Q: The target is glutaredoxin from Enterobacterales, with this sequence: MQIFDKIKKQINNNHVILYMKGNPKNPQCGFSDRTVKIILFYKIKFTYIDVLKNPDIRKYLPKYANWPTFPQLWVNKELIGGYDILYTLHNNGQLKNILNFKNII

The starting minibinder is: MKEEFEELMKEFKRGNRAEATRELAREIKRFIEKESAAEVAKFLYNLFKKYLPSSAEALFFFSYLLRRSGISAETIRELIKEYVKFLR

Computed backbone of the complex, before any changes:
């Protein structure tokens, strides 16, 4: 399976998927740590991928996404952003609605 | 410029989604080449609010368009960052 097909499958099969450095119990960078803590506040089902343990994804997701940094939050098959965008959405009260959005674009 | 965006949103609503989406992505690229991310985000927020049923749908639509626009990663991030400031 080509790496882009693998990434597409991960995103399509997981309504909320977080690509991060480390894992939710042991984040390995400050932005991954802050991001996952925001998501955990909402107590929703989500999937994570530790890009430090998946070097093919770390290398190719930035190209697939046209987004060079981690973490990356994908919801409903679309890239929402990293820490700064999630923080803004969290603070303005919109992140819950974004995380729960299930309609087809 | 504004008229083109309005016409394309009407075409999108009328059911010509694939072509309207493609043209919207091109128009956003042209717009960001001439205006700041803040001005582009403000205009598109007001445009999408007029034609789309929710802030969530509008944000997902915007993200979809930007990924298909050919705009640089740095500029896409800046546009989304500015856009989400308007969601309340």
């Amino acid at each position: 399976m080509q790496i882009f097909d693998k990434i597409k499958k991960q995103i399509n099969n997981n309504h909320v998927i977080l690509y991060m450095k480390g894992n939710p119990k042991n984040p390995q960078c400050g932005f991954s740590d802050r991001t996952v803590k925001i998501i955990l506040f909402y107590k929703i089902k989500f999937t994570y991928i530790d890009v430090l343990k998946n070097p093919d994804i770390r290398k190719y997701l930035p190209k697939y996404a046209n987004w060079p940094t981690f973490p990356q939050l994908w919801v409903n098959k679309e890239l929402i952003g990293g820490y700064d965008i999630l923080y803004t959405l969290h603070n303005n009260g919109q992140l819950k609605n974004i995380l729960n959005f299930k309609n087809i674009i | 410029m504004k008229e083109e965006f309005e016409e394309l949103m009407k075409e999108f609503k009328r059911g010509n989604r694939a072509e309207a989406t493609r043209e919207l992505a091109r128009e956003i690229k042209r717009f960001i080449e001439k205006e700041s991310a803040a001005e582009v985000a403000k205009f598109l927020y007001n445009l999408f609010k007029k034609y789309l049923p929710s802030s969530a749908e509008a944000l997902f639509f915007f993200s979809y368009l930007l990924r298909r626009s050919g705009i640089s990663a740095e500029t896409i991030r800046e546009l989304i960052k500015e856009y989400v400031k308007f969601l309340r």

A: Every structure and outcome here is computed, and none is measured.

Q: What is Leu59Asn/Val84Ile likely to do to binding?

A: Likely diminish it greatly. Binder Leu59 rests against target Leu89 and Ile98, while binder Val84 touches target Thr88 and Leu89. The candidate cannot be placed reliably, so its contacts are unknown. Polar asparagine may suit that greasy patch poorly, or isoleucine may crowd it.

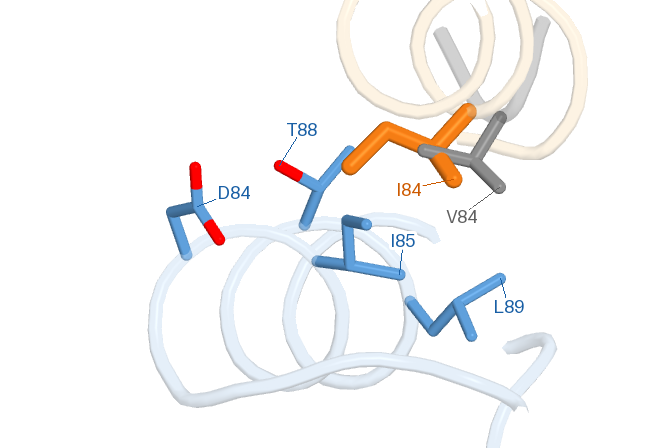
Val84Ile is laid onto the baseline pose near target Asp84, Ile85, Thr88 and Leu89, with the old side chain gray, the new one orange and target residues blue. Each close-up shows one of several predicted models, with close polar atoms joined by dashes; the discussion ignores those that don't recur across predictions.

Q: Does Phe61Pro/Ala73Glu impair binding?

A: Yes, predicted binding is severely impaired. Binder Phe61 lies against target Ile105, and binder Ala73 against target Asn66. Again no dependable pose emerges. Proline could disrupt the binder's fourth helix, and glutamate needs far more room than alanine.

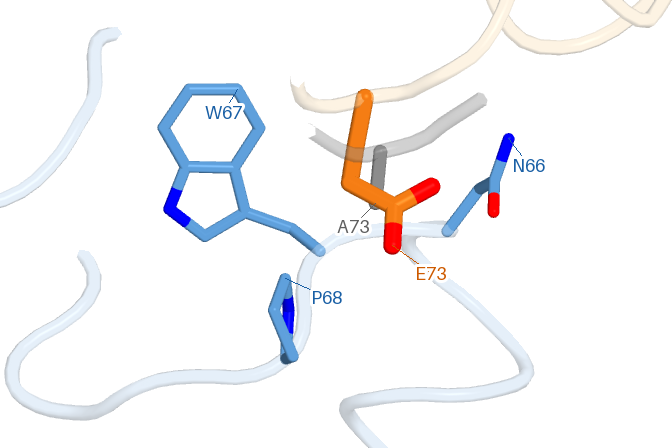
Ala73Glu is shown with target Asn66, Trp67 and Pro68.

Q: Following Phe61Tyr/Ser63Glu, how does the binder compare with the baseline?

A: It is predicted to bind far worse, with no trustworthy pose. Binder Ser63 hydrogen-bonds to the backbone of target Leu79, a spot that may not accommodate a long, charged side chain. Tyrosine also adds a hydroxyl to the ring that meets target Ile105, so either edit could be responsible.

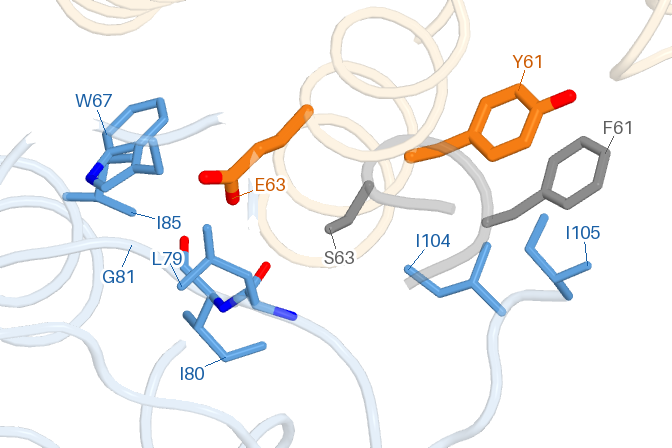
Ser63Glu and Phe61Tyr are shown with target Trp67, Leu79, Ile80 and Ile105.

Q: Does the Arg77Phe/Leu87Ala candidate bind more tightly or more loosely?

A: Much more loosely, by prediction. In the binder's fifth helix, Phe77 keeps arginine's contact with target Trp67 and adds target Ile85, but gives up the salt bridge to target Asp84. Binder Ala87 retains a backbone hydrogen bond to target Asn92 but loses leucine's contact with target Gln94. Those losses apparently outweigh the gains, including new contacts from binder Ser55 and Ala56.

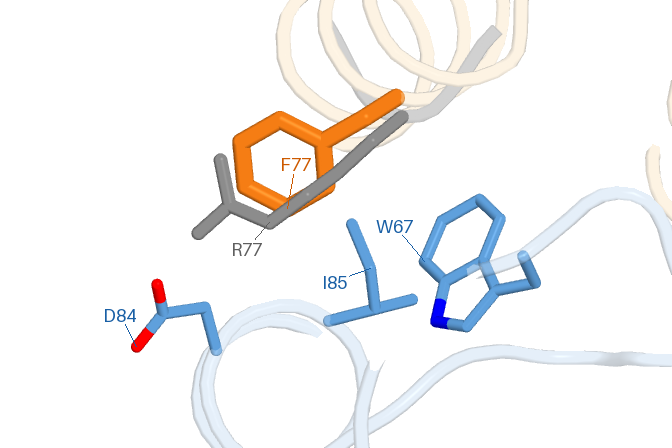
Arg77Phe is shown with target Trp67, Asp84 and Ile85.

Q: After Phe60Tyr/Lys85Glu, does the binder bind more or less avidly?

A: Far less avidly, the model suggests. Binder Phe60 nestles among target Val75, Asn76, Glu78, Ile80, Ile98, Phe101 and Ile105. Tyrosine loses Ile105 and hydrogen-bonds to the Ile98 backbone, while binder Leu87 leaves target Gln94. Binder residue 85 only grazes target Thr88 either way, so I suspect the hydroxyl in a largely nonpolar pocket, though the charge reversal may matter too.

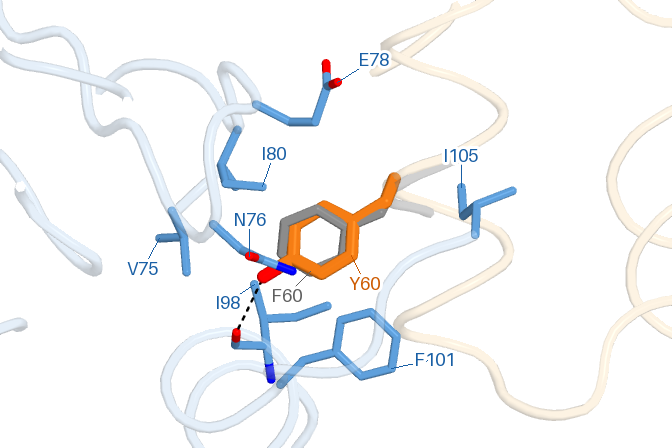
Phe60Tyr is shown with target Val75, Ile80, Ile98, Phe101 and Ile105.

Q: Evaluate Ala56Val/Leu59Thr against the baseline.

A: It probably underperforms by a wide margin. Binder Val56 adds target Asn97 and Ile98 to alanine's contact with target Phe101. The short binder Thr59, however, loses target Leu89 and hardly reaches Ile98. That may leave a gap, and both branched side chains are less comfortable in a helix.

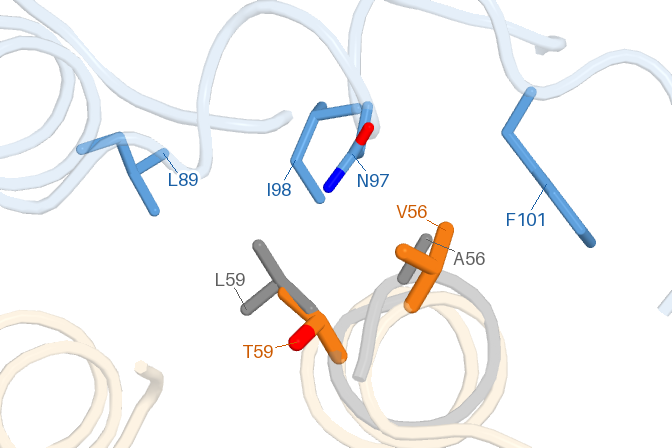
Ala56Val and Leu59Thr are shown with target Leu89, Asn97, Ile98 and Phe101.

Q: What is Leu59Trp/Arg67Met likely to do to binding?

A: Likely diminish it sharply. Binder Trp59 trades target Leu89 for Ile80 and Ile85, keeping Ile98. Binder Met67 touches target Leu79 but forfeits arginine's contact with target Trp74 and salt bridge with target Glu78. Binder Arg88 also loses its backbone hydrogen bond to target Gln94. The missing charge pair is a plausible cause, as is tryptophan's bulk.

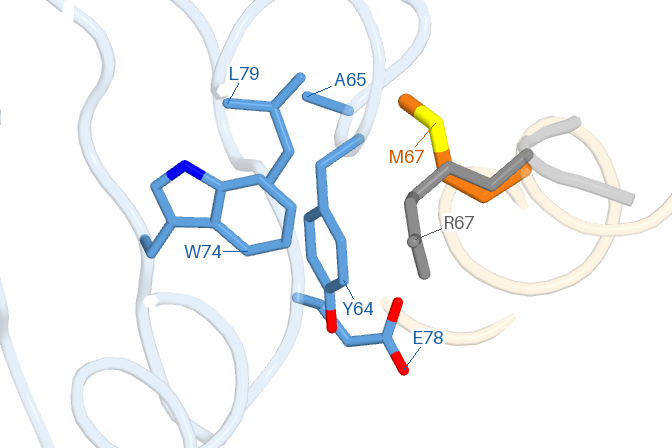
Arg67Met is shown with target Trp74, Glu78 and Leu79.

Q: Does Ser55Glu/Lys81Arg impair binding?

A: No; predicted binding is left intact, and the baseline stays. Before and after, binder residue 55 only brushes target Gln94, and binder residue 81 only brushes target Asp84 and Ile85. Such marginal contacts fit the lack of effect.

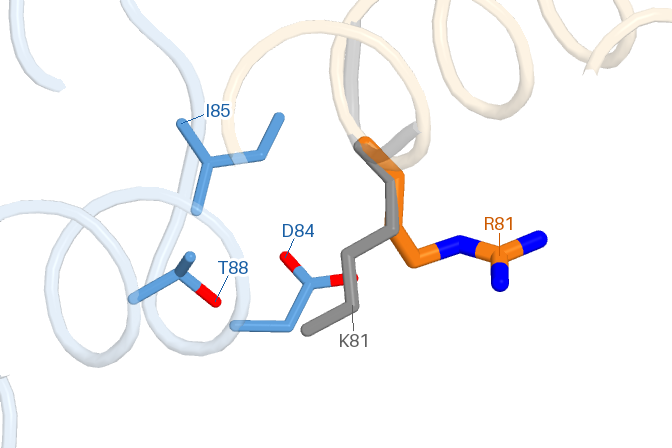
Lys81Arg is shown with target Asp84, Ile85 and Thr88.

Q: Following Ile80Tyr/Lys81Glu, how does the binder compare?

A: It is expected to bind worse. Binder residue 80 moves from target Ile85 to target Trp67 and Ile80, and hydrogen-bonds to the target's Leu79 backbone. Binder Glu81 brings negative charge close to target Asp84, which presumably repels it. Binder Arg77 loses its salt bridge to that aspartate, and binder Val84 and Leu87 lose their links to target Asn92 and Gln94, respectively.

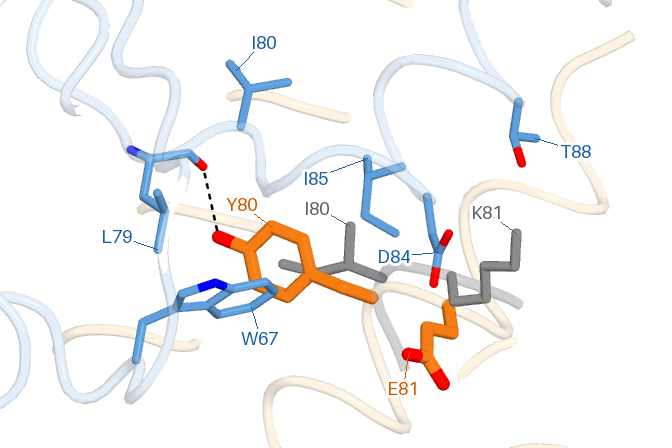
Ile80Tyr and Lys81Glu are shown with target Trp67, Leu79, Ile80, Asp84 and Ile85.

Q: Does the Leu59Tyr/Ile80Val candidate bind more tightly or more loosely?

A: More tightly, by prediction, and it becomes the baseline. Binder Tyr59 leaves target Leu89, keeps Ile98, and both touches target Ile80 and hydrogen-bonds to its backbone. The smaller binder Val80 still meets target Ile85. Binder Ala56 gains target Asn97 and Ile98, and binder Arg68 forms a salt bridge with target Glu78. Tyrosine may offer a combination of packing and polar reach that asparagine, threonine and tryptophan lack, though valine could share the credit.

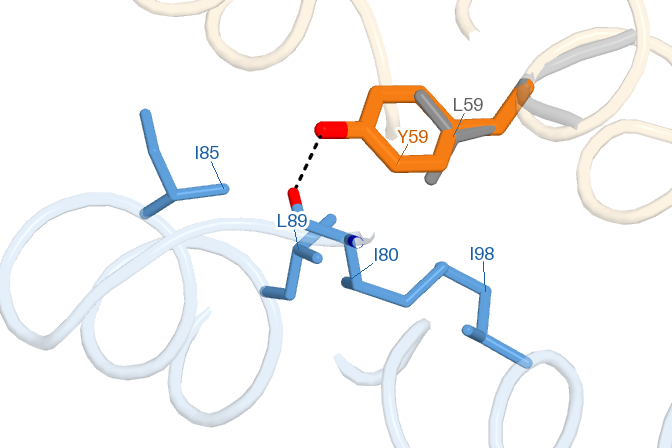
Leu59Tyr is shown with target Ile80, Ile85, Leu89 and Ile98.

Q: After Ala56Val/Arg68Phe, does the binder bind more or less avidly?

A: Much less avidly, the model suggests. Binder Val56 touches the same target residues as alanine, while binder Phe68 exchanges the salt bridge with target Glu78 for contact with target Asn66. The pose shifts: binder Tyr59 moves from target Ile80 to Leu89 and Gln94, and binder Phe60 loses target Val75. Both candidates with Val56 fare badly, hinting at limited room, though neither isolates it.

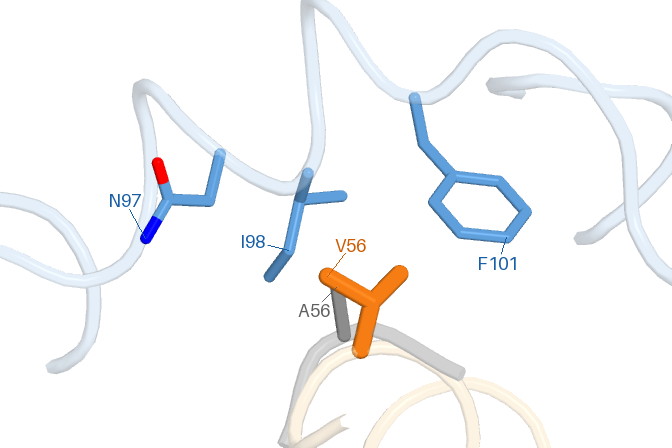
Ala56Val is shown with target Asn97, Ile98 and Phe101.

Q: Evaluate Arg17Leu/Phe61Trp against the baseline.

A: It probably underperforms. Binder Arg17, in the second helix, skims target Ile104 and Ile105, whereas leucine makes no lasting contact. Binder Trp61 keeps Ile105 and adds Ile104. These contacts do not readily explain the decline.

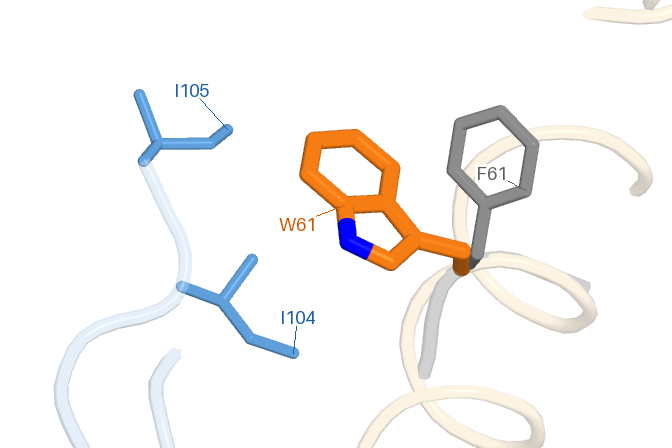
Phe61Trp is shown with target Ile104 and Ile105.

Q: What is Phe61Leu/Arg68Lys likely to do to binding?

A: Likely nothing, so the baseline stands. Binder Leu61 meets target Ile105 as phenylalanine does, suggesting that a ring is unnecessary. Binder Lys68 drops the salt bridge to target Glu78, and binder Tyr64 loses Ile105, yet neither contact appears essential.

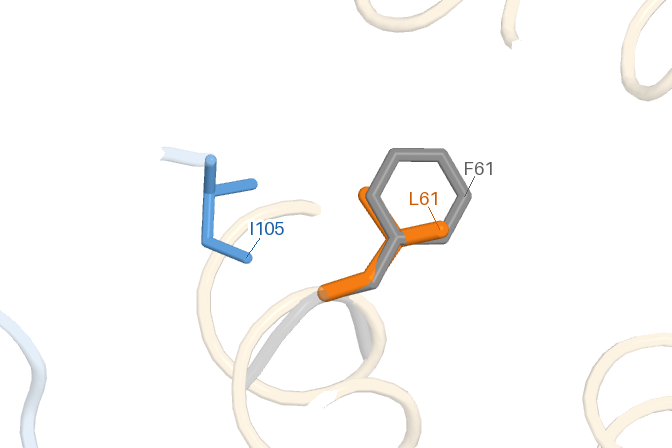
Phe61Leu is shown with target Ile105.

Q: Does Glu57Leu/Tyr64His impair binding?

A: No; predicted binding is about the same, and neither edit is kept. Binder Leu57 retains target Phe101 and adds Ile105. Binder His64 loses Ile105 but stays against target Glu78 and hydrogen-bonds to it. Binder Ala56 loses target Ile98, and binder Arg68 its salt bridge, so gains and losses may cancel.

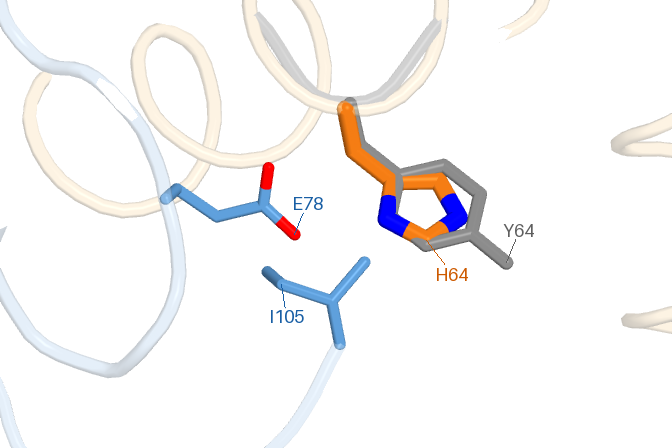
Tyr64His is shown with target Glu78 and Ile105.

Q: Following Phe60Met/Arg88Asn, how does the binder compare?

A: It is predicted to bind comparably, leaving the baseline in place. Binder Met60 keeps target Glu78, Ile80, Phe101 and Ile105 but loses Val75, Asn76 and Ile98. Binder residue 88 swaps its backbone hydrogen bond to target Gln94 for contact with target Asn92. Flexible, nonpolar methionine may fill enough of the pocket without bringing in a hydroxyl as tyrosine does.

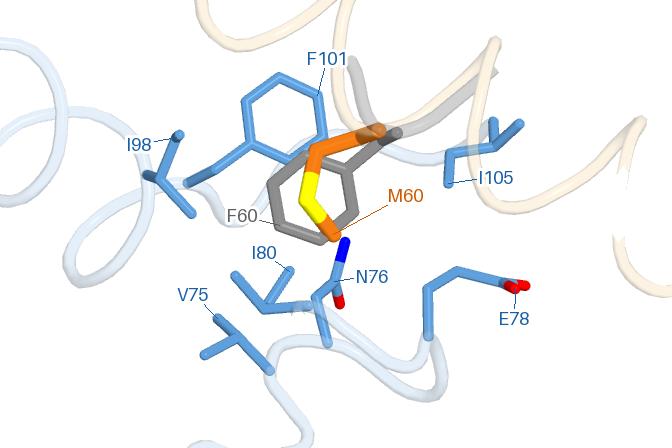
Phe60Met is shown with target Val75, Glu78, Ile80, Ile98, Phe101 and Ile105.

Q: Does the Ile76His/Lys81Arg candidate bind more tightly or more loosely?

A: More tightly, by prediction, so both edits are kept. Binder His76 preserves isoleucine's contact with target Trp67, and also touches target Asn66 and hydrogen-bonds to its backbone. Binder Arg81 stays against target Ile85 and adds a salt bridge to target Asp84. Binder Ala73 gains a backbone hydrogen bond to Asn66, and binder Val80 reaches Trp67. Arg81 brings no gain in its earlier pairing, so histidine may be the driver, or the new surroundings may let arginine engage.

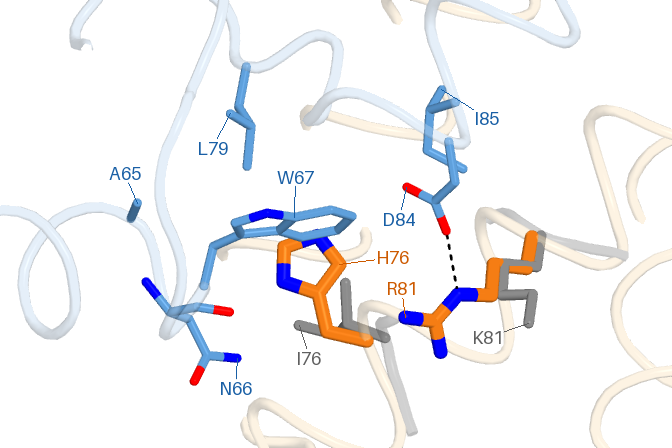
Ile76His and Lys81Arg are shown with target Asn66, Trp67, Asp84 and Ile85.

Q: Which design is best overall?

A: The one carrying Leu59Tyr/Ile76His/Ile80Val/Lys81Arg, which has a confidently modelled interface and is predicted to bind far better than the start: MKEEFEELMKEFKRGNRAEATRELAREIKRFIEKESAAEVAKFLYNLFKKYLPSSAEAYFFFSYLLRRSGISAETHRELVREYVKFLR

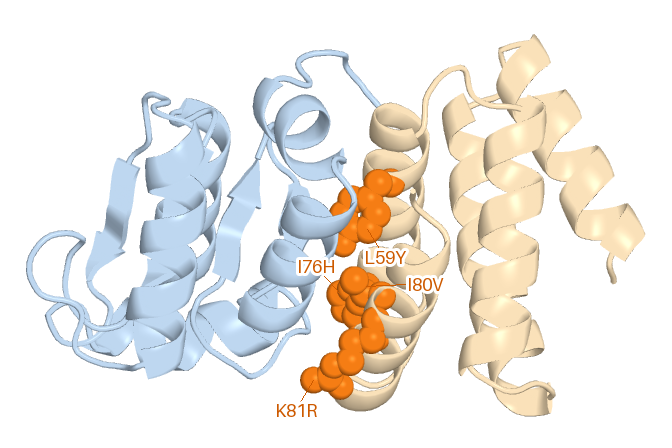
The final complex is shown with the target pale blue, the binder pale orange and side chains that differ from the start as orange spheres.

Q: What does this target want from a binder?

A: The binder's fourth and fifth helices carry most of the interface. Since the edits come in pairs, individual preferences are inferences. Around target Ile80, Ile98, Phe101 and Ile105, the predictions favor nonpolar side chains: phenylalanine or methionine at binder 60, phenylalanine or leucine at 61, and a small alanine at 56.

They favor side chains that can reach the target's backbone, with binder Tyr59 bonding to Ile80, Ser63 to Leu79 and His76 to Asn66. Valines at binder 80 and 84 suit the surface around target Ile85. Arginines at binder 67 and 81 complement target Glu78 and Asp84, while binder Arg77 lies against target Trp67.

The predictions disfavor candidates with negative charge near target Asp84, a hydroxyl on binder Phe60, a short polar residue at 59, proline in the fourth helix, extra bulk at 56, 63 or 73, or a nonpolar replacement for Arg67 or Arg77.